User: I have an antibody Fv against a YCII-related domain-containing protein from Pseudomonadota.

Target: MKYMLAIFEDEANYPGGEDGEAWRAVLGKHMAFGGALAQAGVEFSGAGLHLSHSATTVRTAADGSQAVHDGPYAETKELLGGFYVIEVASLDEAIAWAKQVPHGAHGAVEVRPVLGMPG

Starting design: VH: QVQLVESGGGVVQPGGSLRLSCAASGFTFSDYDMHWVRQVPGKGLEWVAIINKKGSFTYYADSVQGRFTISRDNSKKTLFLRMNSLRAEDTAVYYCAKRLSFSSPLGYWGQGTLVTVSS VL: DIQMTQSPSTLSASVGDRVTITCRASQGIINYLAWYQQKPGKAPKLLIYKASSLQSGVPSRFSGSGSGTEFTLTITSLQPEDFATYYCQQGFGPTTFGQGTKVEIK

Predicted structure:
């Protein structure tokens, strides 16, 4: 079964943004996590995202009109920072892998089953 | 029958460079991630590096990061390890290895090639 | 990194003995554990994967058990060809091996 591991982060953990040491450190930890998945033979895909200031949001109103705004959709403290899609035997295994996902303080990983339709 | 044959080992001075090759046969090489594992004679095993089936993802043990480069040529069914800035502690038998299938440990190993780093 | 600790480091046994080797992980690895046999001058040979699954062509006197942090390889009737060094390997984090257990003739 395939599961998405959606990573939510407090971007205050990355002083200096994408030029900072904290950012480089977390990218290194994600390389190690990807290394562990690969060595275990777990089929996976995913991407890290640029910080939320690079986001653009397209919103559709109830009347069907559309607006385009700079910034992320969510106005929360923890913002989407990246994701993995992994193929494992059970939800319990997906949760075990999710516990290894790197993130800064107050980060979270949402584990959600992927619909069976190929992309 | 799966076969992995390493070559390119030898004696080299500290700070030197060496390129190991692993010729693969008996399986669809481009379907599998490939690994290097090393063993100091008379000692235990140390995983060194992985490269995914497409060659788009690599990961290294901390002990070799920045000095070693894993690569592959799927058309020639060959795995490579370029070793730079060699140190005495890099002296080992180097094995290439392949998983059995998805979510399996290293099931197939070559015979190994000896690298000796000495002045 | 996940550290793998094997015990004992060396084991003396006679043909026909029951032999048990233990491997402990520094954190939980579910069942992502393999056992290898290595004879001098040879590459490691996979015996057990997923903690308890016997690899094709491996004699049934070999068995594996355990989950989480503690794992055991058992040889129920040691044969002359079983004198070798045995390694465990975890596959839940970046790959690491136990330091090995040498099984020697008594």
């Amino acid at each position: 079964m395939k599961y998405m591991l959606a990573i939510f982060e407090d971007e205050a953990n990355y002083p200096g943004g994408e030029d900072g040491e904290a950012w480089r450190a977390v990218l290194g930890k994600h390389m190690a996590f990807g290394g562990a998945l690969a060595q275990a033979g777990v089929e996976f895909s995913g991407a890290g995202l640029h910080l939320s200031h690079s986001a653009t949001t397209v919103r559709t109103a109830a009347d069907g009109s559309q607006a385009v705004h700079d910034g992320p959709y969510a106005e929360t403290k923890e913002l989407l920072g990246g994701f993995y899609v992994i193929e494992v035997a059970s939800l319990d295994e997906a949760i075990a892998w999710a516990k290894q996902v790197p993130h800064g303080a107050h980060g979270a990983v949402e584990v959600r089953p992927v619909l069976g339709m190929p992309g | 029958q799966v076969q992995l044959v390493e070559s390119g080992g030898g004696v080299v001075q500290p700070g030197g460079s060496l390129r190991l090759s692993c010729a693969a046969s008996g399986f669809t090489f481009s379907d599998y991630d490939m690994h290097w594992v090393r063993q100091v004679p008379g000692k235990g095993l140390e995983w060194v590096a992985i490269i995914n089936k497409k060659g788009s993802f690599t990961y290294y043990a901390d002990s070799v990061q920045g000095r070693f480069t894993i690569s592959r040529d799927n058309s020639k069914k060959t795995l490579f390890l370029r070793m730079n800035s060699l140190r005495a502690e890099d002296t080992a038998v180097y094995y290439c290895a392949k998983r059995l299938s998805f979510s399996s440990p290293l099931g197939y190993w070559g015979q190994g090639t000896l690298v000796t780093v000495s002045s | 990194d996940i550290q793998m600790t094997q015990s004992p480091s060396t084991l003396s046994a006679s043909v026909g003995d029951r032999v048990t080797i233990t491997c402990r992980a520094s954190q939980g690895i579910i069942n992502y554990l393999a056992w290898y046999q290595q004879k001098p001058g040879k590459a490691p040979k996979l015996l057990i994967y997923k903690a308890s699954s016997l690899q094709s062509g491996v004699p049934s006197r070999f068995s594996g058990s355990g989950s989480g942090t503690e794992f055991t390889l058992t040889i129920t009737s040691l044969q002359p060809e079983d004198f070798a060094t045995y390694y465990c390997q975890q596959g839940f984090g970046p790959t690491t091996f136990g330091q090995g257990t040498k099984v020697e003739i008594k």

How does it sit?

Model: Every structure and outcome here is a model's prediction, untested in the lab. Numbering runs sequentially along each chain, with H: for heavy, L: for light and no prefix for the target.

The Fv covers a helical face. H:F57 and H:Y59 rest on M31 and G35, both chains meet at Q39, and L:Y32 and L:F92 lie against W97.

User: The first variant combines H:F102K, H:S103Y and L:F92L. The old heavy residues graze the G41 loop, while L:F92 contacts A96, W97 and Q100.

Model: It ranks better and becomes the running best. H:K102 forms salt bridges with E43 and E87, while H:K53 loses its own to E43. H:Y103 only brushes the target, and L:L92 keeps the packing but drops a backbone hydrogen bond to Q100. Charge pairing may help, though no edit is isolated.

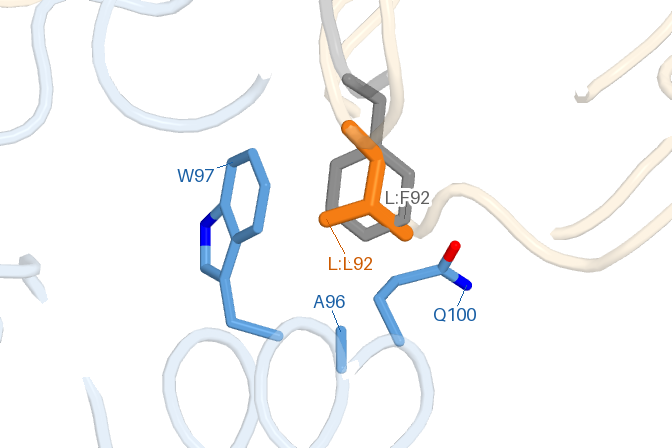
L:F92L beside A96, W97 and Q100, with the old side chain gray, the new one orange and the target blue. Each close-up shows one of several predicted models, with close polar atoms joined by dashes; the discussion ignores those that don't recur across predictions.

User: What about H:I50L with H:Y103S? H:I50 packs against A38 and Q39, and H:Y103 skims A40 through E43 and E87.

Model: The ranking is about level, so neither is kept. Leucine reaches the same partners, and serine hydrogen-bonds to the G41 backbone. The ring seems dispensable in this pose.

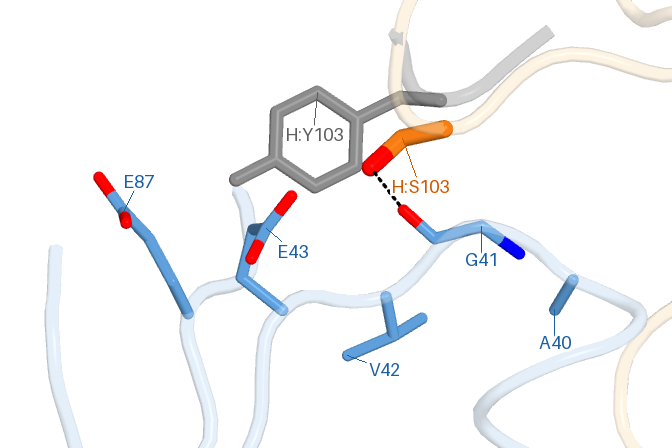
H:Y103S near A40 through E43 and E87.

User: Next come H:I50E, H:Y103P and L:I30P. The heavy positions are as before, and L:I30 lies on E93 and A96.

Model: This ranks far worse, with no reliable pose to inspect. Glutamate could bury a charge, and either proline could distort its loop.

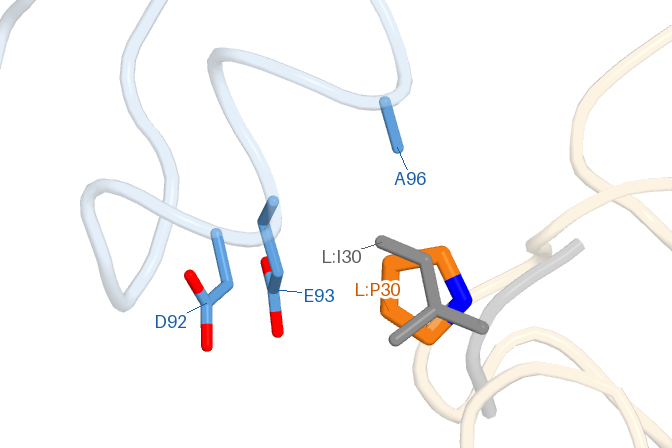
L:I30P with D92, E93 and A96.

User: And L:P94M alone? That CDR-L3 proline touches A36.

Model: By the model, it is about as likely to bind, and the running best stays. Methionine reaches G35 and Q39 as well, but the wider contact brings no evident gain.

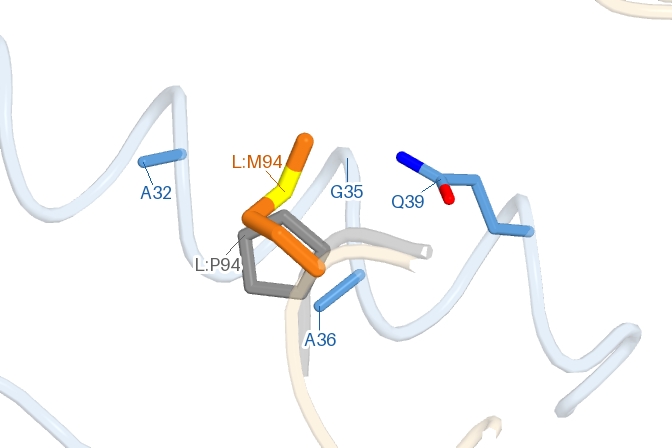
L:P94M alongside A32, G35, A36 and Q39.

User: Suppose H:Y59R is paired with L:I30P. The tyrosine covers M31, A32 and G35, the isoleucine E93 and A96.

Model: The pair ranks far worse, and the model cannot place it with confidence. Both variants carrying L:P30 fare badly, which makes it a suspect, but arginine may also suit this nonpolar patch poorly.

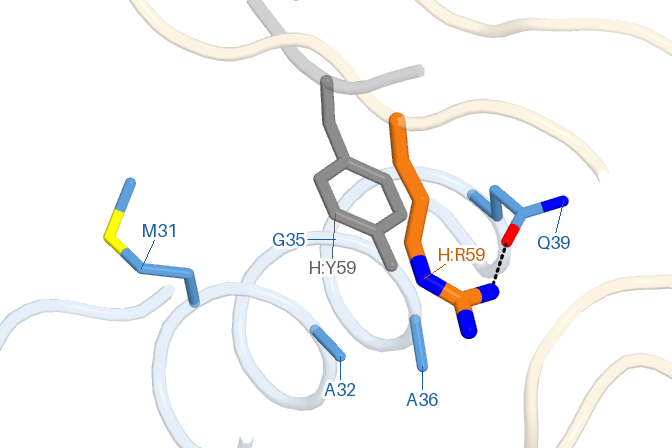
H:Y59R facing M31, A32, G35, A36 and Q39.

User: What does L:G93N do? The glycine makes only light contact with A36 and W97.

Model: It leaves the design far less likely to bind, by the model, and no dependable pose emerges. Perhaps asparagine lacks room, or CDR-L3 needs glycine's backbone freedom.

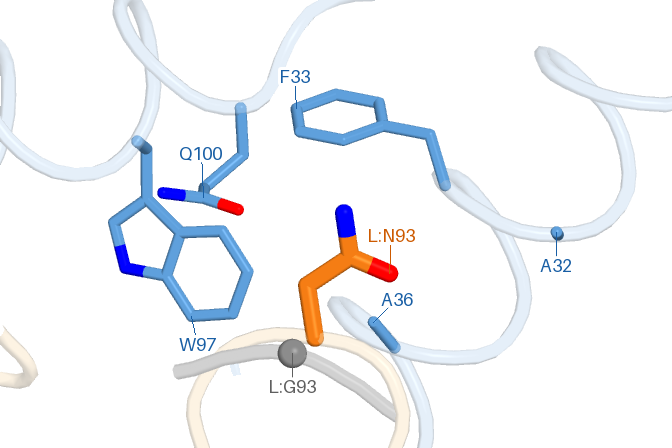
L:G93N near A32, F33, A36, W97 and Q100.

User: In the same loop, consider L:G91L with L:P94L. L:G91 grazes A40 and W97, and L:P94 sits on A36.

Model: Together they rank better, and both carry forward. L:L91 packs against A40, and L:L94 spreads over A32, G35 and A36, although L:T95 loses one hydrogen bond to Q39. The leucines plausibly fill the space above these small helix residues.

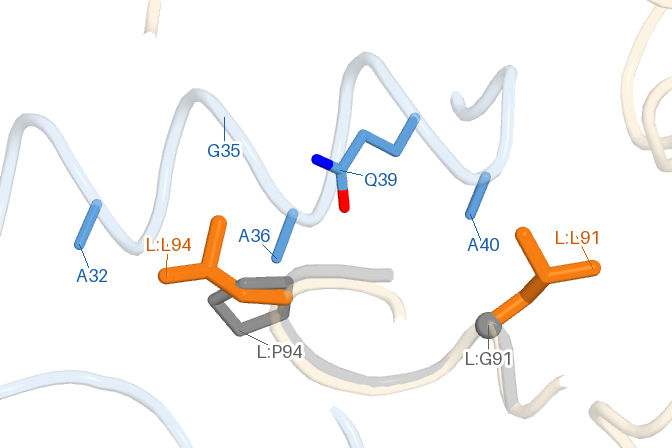
L:G91L and L:P94L with A32, G35, A36, Q39 and A40.

User: Now take H:Y103F, L:L92F and L:T95Y. Here H:Y103 touches V42 and hydrogen-bonds to G41 and E87. L:L92 contacts A96, W97 and Q100, and L:T95 holds Q39 by packing and a backbone hydrogen bond.

Model: The trio ranks far worse, without a trustworthy pose. Phenylalanine cannot hydrogen-bond to E87, and L:Y95 may crowd Q39. L:F92 is tolerated in the starting design, though with different neighbours.

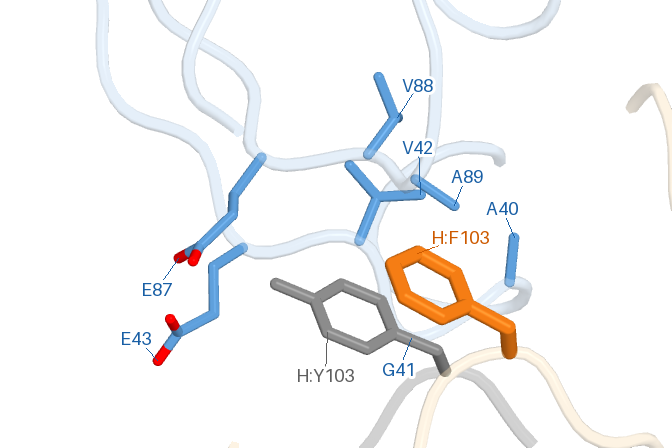
H:Y103F amid A40 through E43 and E87 through A89.

User: How about H:F57L? This CDR-H2 ring lies across M31, G34 and G35.

Model: It ranks far better and is the new running best. Leucine settles on L27 and M31, and the pose shifts. H:I50 and H:N52 gain M31, and the H:S56 backbone hydrogen-bonds to R24, while H:H35 and H:W47 stop packing on Q39. The smaller, branched side chain probably lets the loop seat further along the helix.

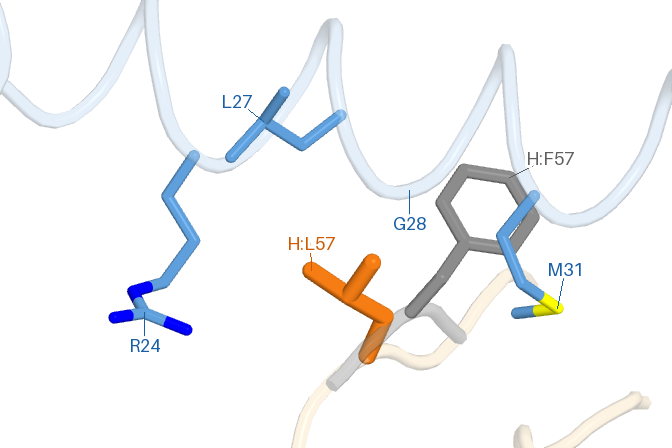
H:F57L with R24, L27, G28 and M31, the old binder overlaid on the new pose.

User: Then there is L:Y32M. The tyrosine packs against A40, V42 and W97, and hydrogen-bonds to E93 and W97.

Model: By the model, that variant is far less likely to bind. Methionine still touches E93 and W97 but loses the hydrogen bonds, A40 and V42. The pose moves, undoing the recently gained M31 and R24 contacts. Ring and hydroxyl together appear to anchor the light chain.

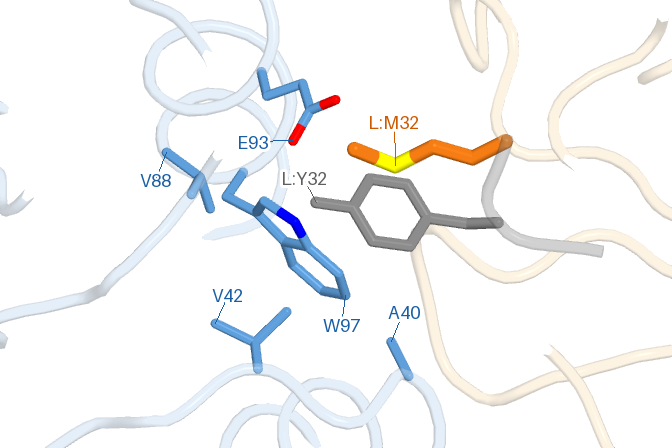
L:Y32M among A40, V42, V88, E93 and W97.

User: What of H:L57F plus H:Y103N? H:L57 touches L27 and M31, and H:Y103 now lies along A38 and G41 through F44.

Model: They rank worse. Phenylalanine returns to M31, G34 and G35, the earlier Q39 contacts reappear, and asparagine makes just a backbone hydrogen bond with G41. This fits H:57 steering the pose, though losing the tyrosine may also cost something.

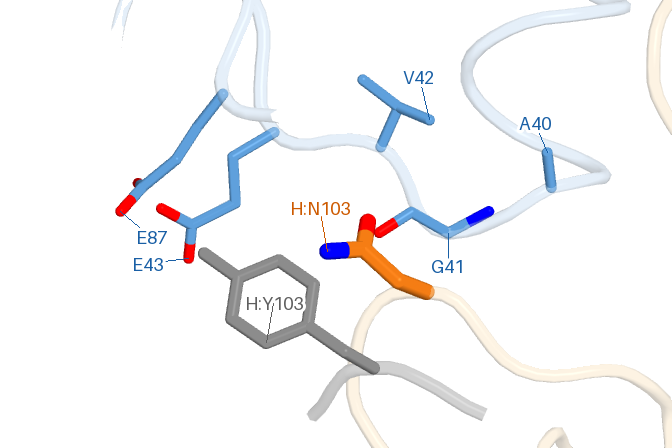
H:Y103N by A40 through E43 and E87, the old binder overlaid on the new pose.

User: Another variant has H:D33Q and H:Y59D. H:D33 has no consistent partner, and H:Y59 now rests on G28, K29 and A32.

Model: It ranks better and takes over as the running best. H:D59 keeps those contacts and adds a salt bridge to K29, while H:Q33 brushes M31 and G35. The bridge is a plausible cause, but removing the charge at H:33 could contribute.

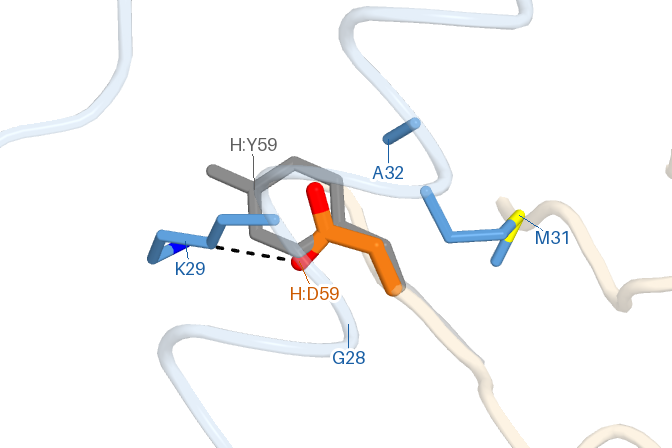
H:Y59D next to G28, K29, M31 and A32.

User: And H:Y103L with L:K50Y? The tyrosine spans A38 and G41 through F44, and the lysine just reaches A40 and G41.

Model: These rank far worse. H:L103 loses V42 and F44, while L:Y50 packs on A40 and G41 and hydrogen-bonds to their backbone. The lost packing may outweigh that gain, but the contacts do not settle it.

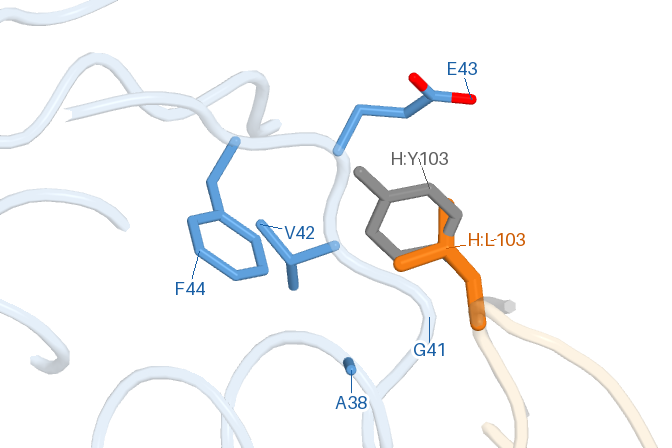
H:Y103L with A38 and G41 through F44.

User: Consider H:H35K, H:S104N and L:L92V. H:H35 grazes Q39, H:S104 shares a backbone hydrogen bond with A38, and L:L92 meets A96, W97 and Q100.

Model: The combination ranks far worse, and its placement is uncertain. A buried lysine, a crowded asparagine or valine's shorter reach could each be responsible.

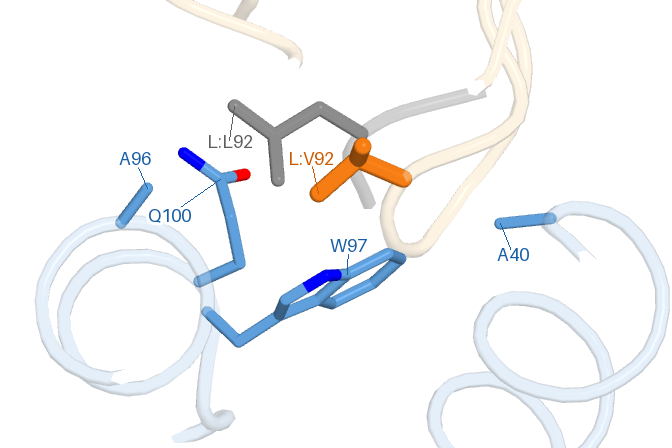
L:L92V near A40, A96, W97 and Q100, the variant overlaid on the earlier pose.

User: What happens with H:R99L? The arginine packs against A38 and Q39.

Model: The ranking hardly moves, so it is not kept. Leucine covers the same residues, suggesting that packing matters more than charge here. H:Y103 gains a hydrogen bond to the F44 backbone, while H:L106 loses Q39.

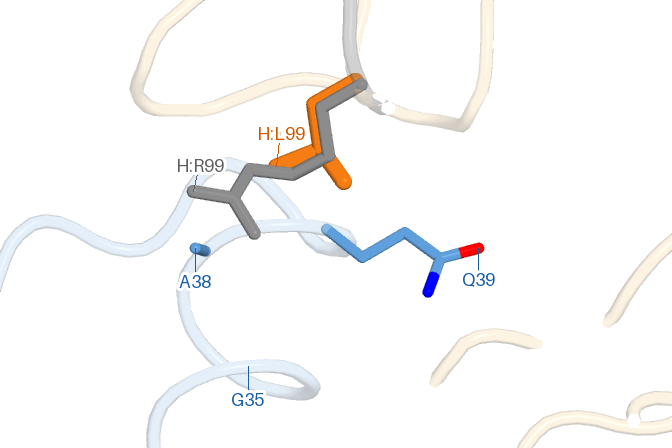
H:R99L beside G35, A38 and Q39.

User: Which design is best overall?

Model: The one carrying H:D33Q, H:F57L, H:Y59D, H:F102K, H:S103Y, L:G91L, L:F92L and L:P94L. It ranks far better than the start, with a confidently predicted interface.

Final design: VH: QVQLVESGGGVVQPGGSLRLSCAASGFTFSDYQMHWVRQVPGKGLEWVAIINKKGSLTDYADSVQGRFTISRDNSKKTLFLRMNSLRAEDTAVYYCAKRLSKYSPLGYWGQGTLVTVSS VL: DIQMTQSPSTLSASVGDRVTITCRASQGIINYLAWYQQKPGKAPKLLIYKASSLQSGVPSRFSGSGSGTEFTLTITSLQPEDFATYYCQQLLGLTTFGQGTKVEIK

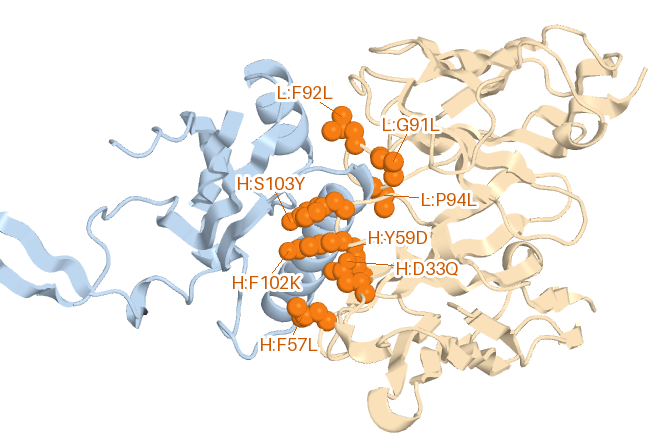
The whole final complex, with the target pale blue, the binder pale orange and changed side chains as orange spheres.

User: So what does this target want from a binder?

Model: The predictions favor nonpolar packing along the helix from L27 to A40, with polar anchors around it. Single edits give the clearest evidence: leucine over phenylalanine at H:57 against L27 and M31, tyrosine at L:32 for E93 and W97, and glycine at L:93.

With less certainty, they favor aspartate at H:59 opposite K29, tyrosine at H:103 along G41 through F44, and leucines at L:91 by A40 and L:92 by W97. H:99 accepts arginine or leucine.

The edits to avoid are L:Y32M and L:G93N. Loop prolines at L:30 or H:103, charges at H:35 or H:50, and bulk at L:95 also look risky, though each appears only alongside other edits.